# Fitting a nanobody to a charged helical face of YfbR

The site on the 5'-nucleotidase YfbR posed a problem of mixed chemistry. Its helices presented arginines and lysines close to acidic residues and small nonpolar patches, so a binder had to place its own charges among neighbours of both signs while also finding surface to pack against.

Target sequence: MLYPFSALLARMKYITRWSLMHSTRAESLSEHTCDTALLAHFLCLIAKHYTGTPCRPEVVAVAALYHDAPEIITGDMPTPVKYHSPALRDAYKALETESVRSMAALLPAELAAELTPCMDGTALTAEEHRLLKAADRLSALIKCTEEQRSGNHEFDAALTQQRAALQAMHCPEADWFLEHCLPCYTQNLDELTKQ

Starting nanobody (VHH), 122 residues: QVQLVESGGGSVQPGGSLRLSCVVSGYTVSDYDNGWFRQVPGKGLEWVSGIKGYTGETYYADSVKGRFTISQDNAKNTVYLQMNSLKPEDTAMYYCAADPEGRIHTGFGDYWGKGTQVTVSS

A model of the two together, with the target as the first chain:
């Protein structure tokens, strides 16, 4: 018996994010997912040690690794298309749900039971969802910051939008990251390694 | 810029009623899904109720079914939570939340208000 789930998941590296933007460095869905999982775990540790938000850092990090897996089937649909109307948004969400079911059907039952909650988000509490979403937006903000630092102004409006979206989340863990970590993303390697 | 502002909290005796309001700006209430969450001191955030902005379909946590009603007024760009038959266990900070991705009924919220306190005690 052959199970194609992992082979399909590996195709995330062929999906390019920001496909309508001129990027100085292309970002694959795989890279985004890895960065988001690292950030999500870090935000959960901030919650554990500084803000007191109850969360399971490892559970959130694993969910982050799978959170965009349905895009293998749906594609990376541009935001203006996805949200053109509430009817289209709802149809897209239904397709996303069906994509999770289709991917789970490519697994033995025991593995599908473990992975489905990671892909559809049902493994997470409301607080954990907010942390994951904050990590996702931080990943996007960092991409915009790096492009702007390289002299590319294509991402200036997106940077403003992502910062405003993070502020509207009222997520103290993200606020901590924005204050203490984000300024370092404008430093070169020598500056970072001096302390 | 998306903003959500809750009001209508306060103190009430057990069995009483309160109506929470959430005035939203930066989006049209019918375009996103909207919902209510609550947090009891010393406990985690709990999803309470959600409404799909486009269809009007409503969802409730088991703990509030039959006692709470979520609604929206598109003309006022406002989401409401009518809370009846209140119990001491309903004491919490109540947050309005919005989800442009249509997942509010599964406990997702992208944008949040600052909350309004509800206290149920004799």
């Amino acid at each position: 018996m052959l199970y194609p789930f992992s082979a399909l998941l590996a195709r995330m590296k062929y999906i390019t994010r920001w496909s309508l933007m001129h990027s100085t460095r292309a970002e694959s869905l795989s890279e985004h997912t890895c960065d988001t999982a690292l950030l999500a775990h870090f935000l959960c540790l901030i919650a554990k040690h500084y803000t007191g938000t109850p969360c399971r850092p490892e559970v959130v990090a694993v969910a982050a690794l799978y959170h965009d897996a349905p895009e293998i089937i749906t594609g990376d649909m541009p935001t203006p298309v996805k949200y053109h109307s509430p009817a289209l948004r709802d149809a897209y969400k239904a397709l996303e749900t069906e994509s999770v079911r289709s991917m789970a059907a490519l697994l033995p039952a025991e593995l599908a039971a473990e992975l489905t909650p990671c892909m559809d988000g049902t493994a997470l509490t409301a607080e954990e969802h907010r942390l994951l979403k904050a990590a996702d937006r931080l990943s996007a903000l960092i991409k915009c910051t790096e492009e702007q630092r390289s002299g590319n102004h294509e991402f200036d409006a997106a940077l403003t939008q992502q910062r405003a979206a993070l502020q509207a989340m009222h997520c103290p863990e993200a606020d901590w990251f924005l204050e203490h970590c984000l300024p370092c993303y404008t430093q070169n390697l020598d500056e970072l390694t001096k302390q | 810029q998306v903003q959500l502002v809750e009001s209508g909290g306060g103190s009430v005796q057990p069995g009483g009623s309160l109506r929470l309001s959430c005035v939203v700006s930066g989006y049209t209430v019918s375009d996103y899904d909207n919902g209510w969450f609550r947090q009891v001191p010393g406990k985690g955030l709990e999803w309470v109720s959600g409404i799909k902005g486009y269809t009007g379909e409503t969802y409730y946590a088991d703990s509030v079914k039959g006692r709470f009603t979520i609604s929206q007024d598109n003309a006022k760009n406002t989401v409401y939570l009518q809370m009846n038959s209140l119990k001491p266990e309903d004491t919490a900070m109540y947050y309005c939340a919005a989800d442009p991705e249509g997942r509010i009924h599964t406990g997702f919220g992208d944008y949040w208000g600052k909350g309004t306190q509800v206290t149920v005690s004799s």

Residues are numbered sequentially along each chain, not by an antibody scheme. All structures and changes in binding described here were predicted, and none was measured. Each step mutated the parent sequence, meaning the best design up to that point, and was compared with it.

## Step 1: D to K at position 31

Changing D to K at position 31, in CDR1, left predicted affinity about level, and the parent sequence was kept. Both residues hydrogen-bonded to target R89 through their backbone. A contact that does not need the side chain could explain why even a charge reversal was tolerated.

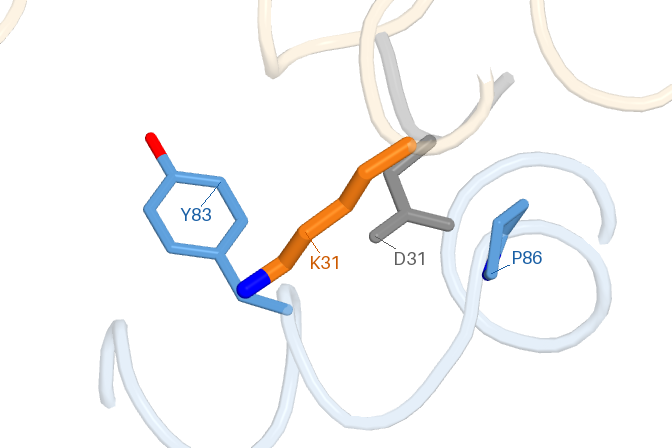
D to K at position 31 near target Y83 and P86, with the old side chain gray, the new one orange and target residues blue. The close-ups each come from a single predicted structure, whose polar contacts are dashed; the discussion ignores those that don't recur across predictions.

## Step 2: Y to F at position 111

Predicted affinity rose with Y to F at position 111, in CDR3, and this variant became the parent sequence. The tyrosine had packed against target A165 and A168. Phenylalanine held those contacts and added R137, although binder D110 lost its salt bridge to target K133. Without the hydroxyl, the ring probably settled better between the alanines and the arginine side chain.

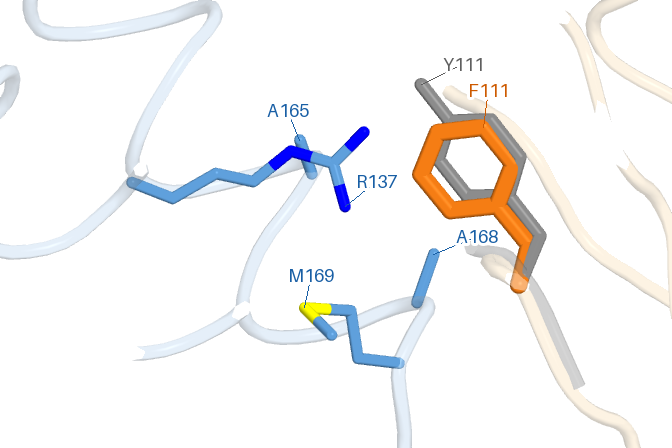
Y to F at position 111 with target R137, A165, A168 and M169.

## Step 3: E to D at position 101

E to D at position 101, in CDR3, underperformed in silico and was set aside. Glutamate had packed on target Y83 and formed salt bridges with K93 and K133. Aspartate kept the K133 bridge and hydrogen-bonded to Y83, but only packed against K93. Being a methylene shorter, it may have been unable to pair with both lysines.

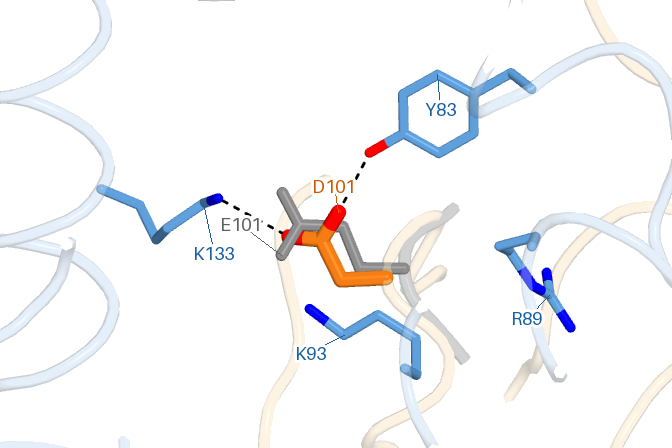
E to D at position 101 with target Y83, R89, K93 and K133.

## Step 4: Y to H at position 54

With Y to H at position 54, in CDR2, the modelled interaction was essentially unchanged, so the parent sequence stood. Histidine lay against target P86 as tyrosine had, and added a hydrogen bond to D90. An exposed hydrogen bond competes with water, which may be why it brought no clear gain.

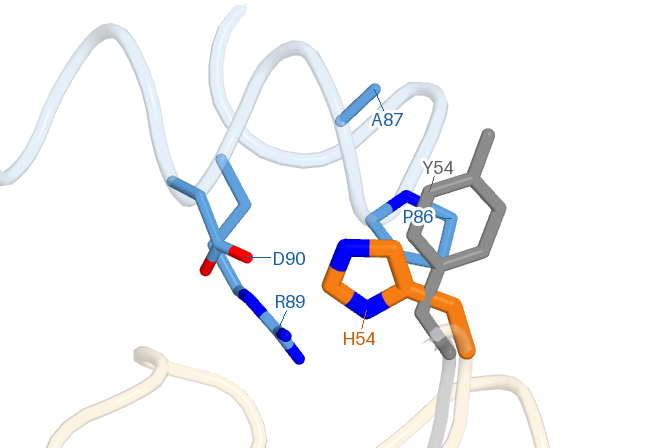
Y to H at position 54 with target P86, A87, R89 and D90.

## Step 5: Mutations at positions 99, 101, 102 and 107

This step combined D to K at position 99, E to Q at 101, G to H at 102 and G to D at 107, all in CDR3. Predicted binding was far weaker, and the variant was dropped. It could not be placed reliably on the target.

In the parent sequence, binder D99 had grazed target R89, G102 had grazed R89 and D90, and G107 had brushed A126. E101 had paired with target K93 and K133. Removing acids and adding a lysine near these basic residues plausibly hurt, as might replacing flexible glycines, but no single mutation could be blamed.

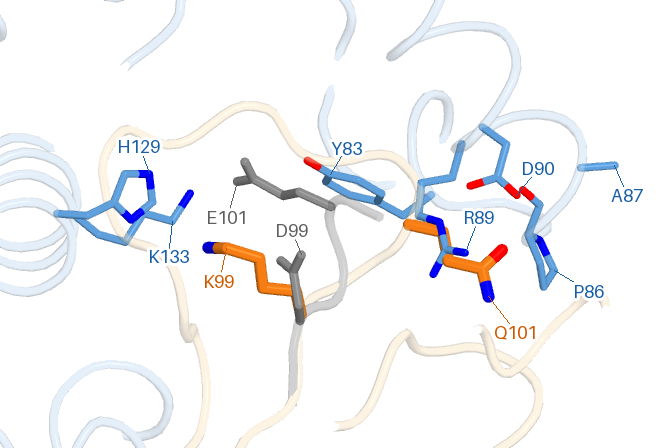
E to Q at position 101 and D to K at 99, overlaid on the parent pose near target Y83, R89, D90 and K133.

## Step 6: Mutations at positions 30, 54, 101 and 108

Together, S to M at position 30, Y to H at 54, E to D at 101 and F to W at 108 outperformed the parent sequence in silico. All four were carried forward.

In CDR1, M30 only skimmed target P86, as serine had. Binder H54 and D101 repeated the contacts seen in steps 4 and 3. In CDR3, W108 packed on target G121 and H129, like the phenylalanine before it. Alone, H54 had been neutral and D101 unfavorable, so the gain presumably came from M30, W108 or the combination. The contacts did not settle which.

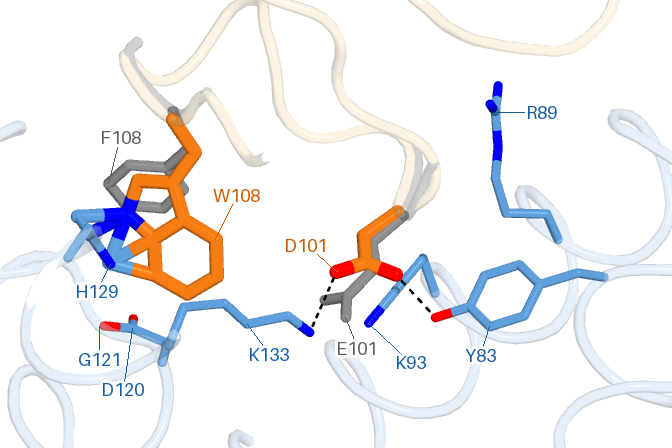
E to D at position 101 and F to W at 108 with target Y83, K93, G121, H129 and K133.

## Step 7: D to P at position 33

Predicted affinity fell sharply on changing D to P at position 33, in CDR1, and the mutation was discarded. Aspartate had formed a salt bridge with target R89, despite lying near the like-charged D90. Proline hardly reached R89. Binder K52 also lost its salt bridge to D90, along with its unfavorable closeness to R89. D33 therefore seemed to support a small network of charges, though proline may also have strained the backbone.

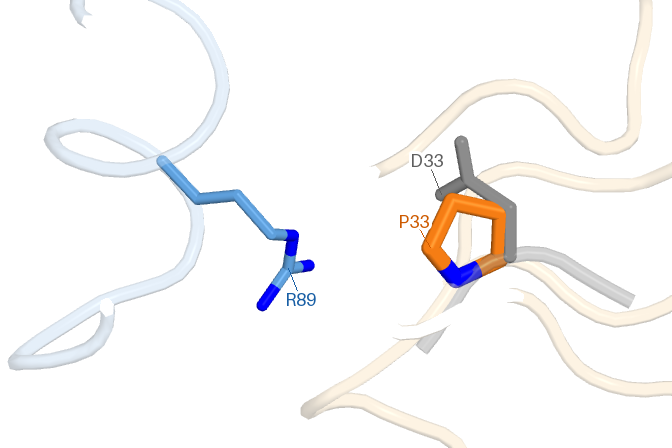
D to P at position 33 beside target R89.

## Step 8: H to K at position 54

H to K at position 54 made the modelled interaction much weaker and was not kept. No dependable pose emerged. Histidine had packed on target P86 and hydrogen-bonded to D90. Lysine could in principle pair with D90, but it lacked the ring shared by histidine and tyrosine, and its charge may have been repelled by target R89 and binder K52.

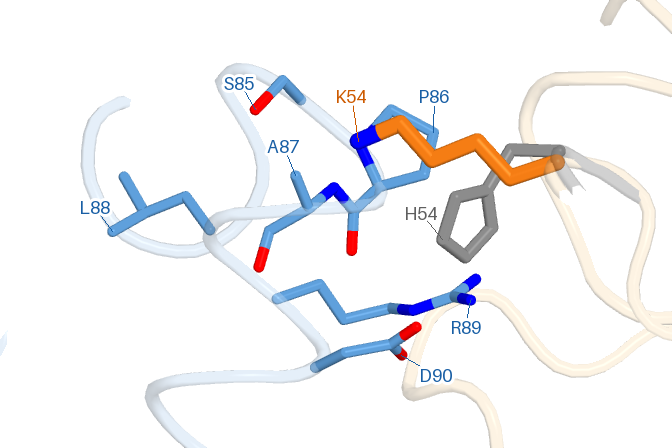
H to K at position 54, overlaid on the parent pose near target P86, A87, R89 and D90.

## Step 9: T to N at position 106

Predicted binding was stronger after T to N at position 106, in CDR3, giving a new parent sequence. Neither residue touched the target consistently, so the contacts did not explain the gain. An effect on loop shape was possible.

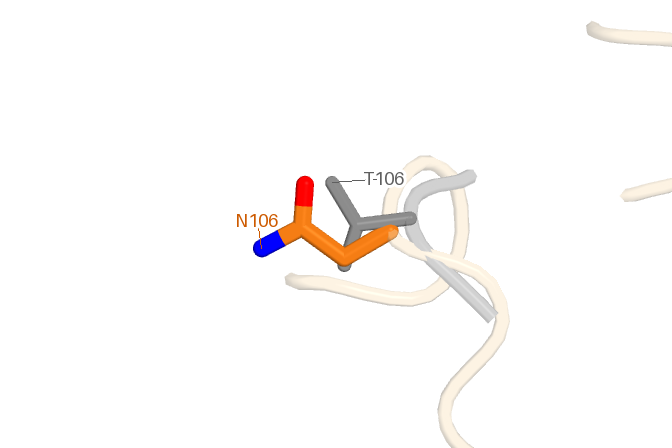
T to N at position 106, with no target residue close enough to draw.

## Step 10: D to I at position 33

The variant with D to I at position 33 underperformed badly in silico and was dropped. Its binding mode was too uncertain to assign contacts. Isoleucine could not replace aspartate's salt bridge to target R89. Since it lacks proline's backbone restriction, the shared loss of the carboxylate was the simplest reading of both results at this position.

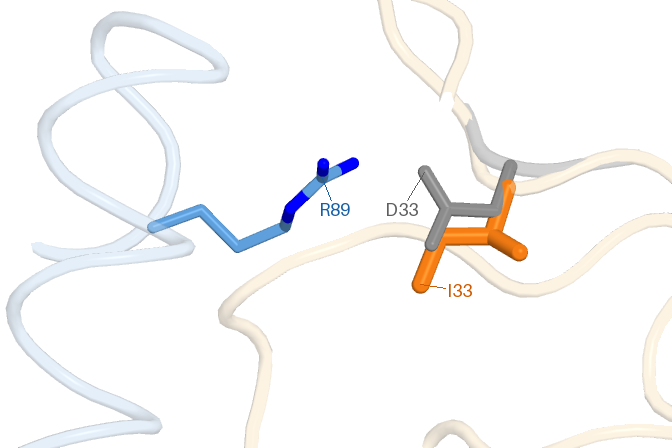
D to I at position 33, overlaid on the parent pose beside target R89.

## Step 11: W to Y at position 108

The modelled interaction got weaker with W to Y at position 108, so tryptophan stayed. In this parent sequence the indole packed on target D120, G121 and H129. Tyrosine kept the G121 and H129 contacts and hydrogen-bonded to the loop backbone at G121 and T122, but no longer packed on D120. Broad ring coverage appeared to be worth more here than added polar bonds.

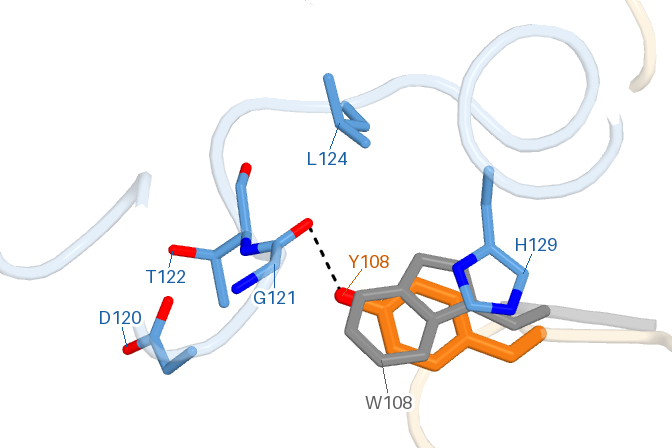
W to Y at position 108 with target D120, G121, T122, L124 and H129.

## Step 12: F to L at position 111

F to L at position 111 lowered predicted affinity and was not adopted. Phenylalanine had spanned target R137, A165 and A168, whereas leucine packed only on A168. A new backbone hydrogen bond from binder P100 to target R89 did not compensate. With step 2, this suggested a preference for a flat, nonpolar ring.

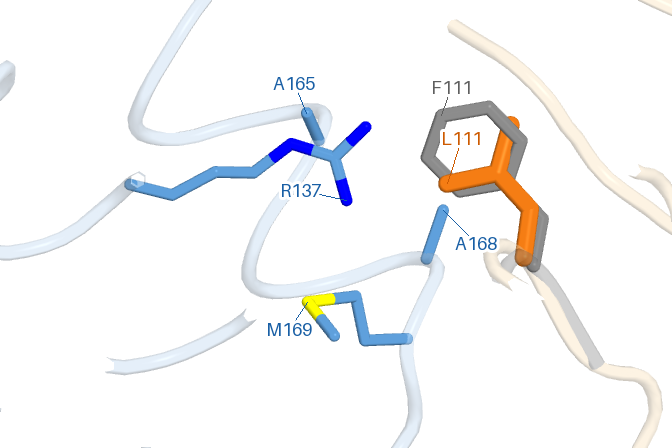
F to L at position 111 with target R137, A165, A168 and M169.

## Step 13: Mutations at positions 31, 101, 102 and 109

D to Q at position 31, D to E at 101, G to D at 102 and G to N at 109 together gave much weaker predicted binding. The parent sequence was retained, and the variant had no trustworthy pose.

Binder D31 had bonded to target R89 through its backbone, and D101 had engaged Y83, K93 and K133. G102 had lain at the edge of R89 and D90, and G109 at the edge of H129. Position 31 had tolerated lysine and position 101 had already worked as glutamate, so suspicion fell on the lost CDR3 glycines, though neither was tested alone.

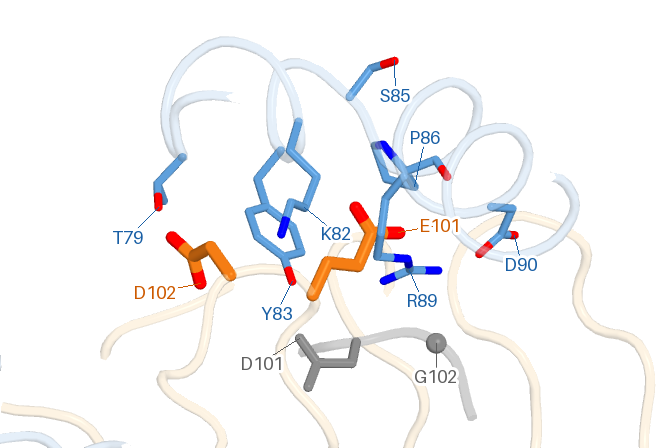
D to E at position 101 and G to D at 102, overlaid on the parent pose near target Y83, P86, R89 and D90.

## Step 14: D to P at position 110

With D to P at position 110, in CDR3, predicted affinity fell steeply, and the mutation was rejected. The complex could not be modelled with confidence. Aspartate had packed on target K133 and formed a salt bridge with R137. Proline removed that charge and may also have distorted the backbone leading into binder F111 and W112.

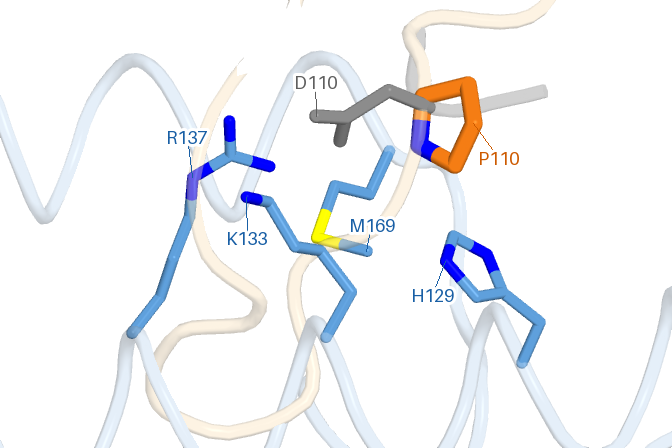
D to P at position 110, overlaid on the parent pose near target H129, K133, R137 and M169.

## Step 15: Mutations at positions 31, 102, 110 and 111

Combining D to E at position 31, G to S at 102, D to N at 110 and F to I at 111 left the modelled interaction far weaker. None of these mutations was kept.

The nanobody adopted a different pose. Binder E31 formed a salt bridge with target R89 in place of the backbone bond, and S102 brushed K133 instead of R89 and D90. N110 lost the salt bridge and only grazed target R137, while I111 left the R137, A165 and A168 patch for Y83. Losing both the acid and the ring may have released this end of CDR3, but the individual effects could not be separated.

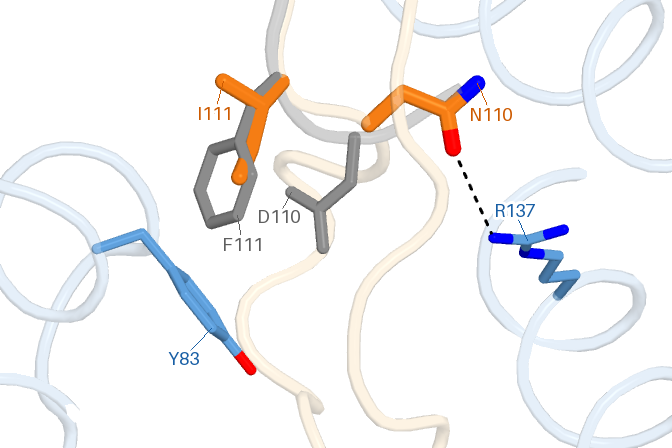
F to I at position 111 and D to N at 110 near target Y83 and R137, with the old binder overlaid on the new pose.

## The resulting design

The best design was the parent sequence established in step 9, carrying M30, H54, D101, N106, W108 and F111. Its interface was modelled confidently, and its predicted binding was far stronger than that of the starting nanobody.

Final sequence: QVQLVESGGGSVQPGGSLRLSCVVSGYTVMDYDNGWFRQVPGKGLEWVSGIKGHTGETYYADSVKGRFTISQDNAKNTVYLQMNSLKPEDTAMYYCAADPDGRIHNGWGDFWGKGTQVTVSS

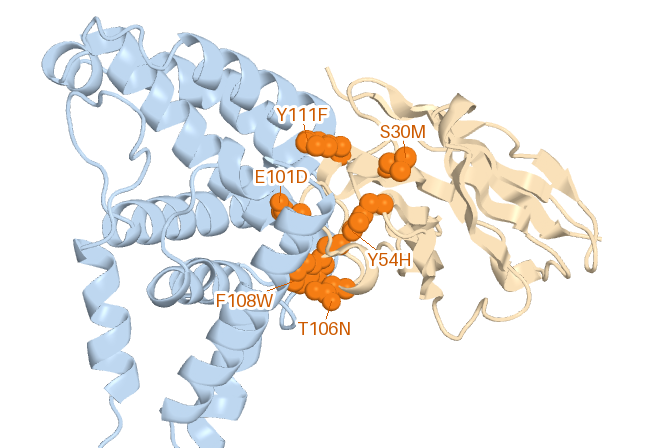
The final complex, with the target pale blue, the binder pale orange and side chains that differ from the start as orange spheres.

## What this target wants from a binder

The predictions favored acids facing the target's basic residues: binder D33 against R89, D110 against R137, and an acid at 101 against K133. In the only isolated comparison at 101, glutamate, which also paired with K93, did better than aspartate. Binder K52 and R103 supplied opposite charges for target D90 and E96.

Rings were favored for packing: tyrosine or histidine at 54 against target P86, tryptophan at 108 across D120, G121 and H129, and phenylalanine at 111 over R137, A165 and A168. The framework contributed too, with L45 on target A126 and E127, and W112 on R130 and M169 with backbone bonds to A168 and H170, though neither was varied. Asparagine at 106 was preferred to threonine for reasons that remained unclear.

The predictions disfavored nonpolar residues at 33, lysine at 54, proline at 110, tyrosine at 108, and tyrosine or leucine at 111. Every variant that replaced G102 also had far weaker predicted binding, always alongside other mutations, so the CDR3 glycines warranted caution.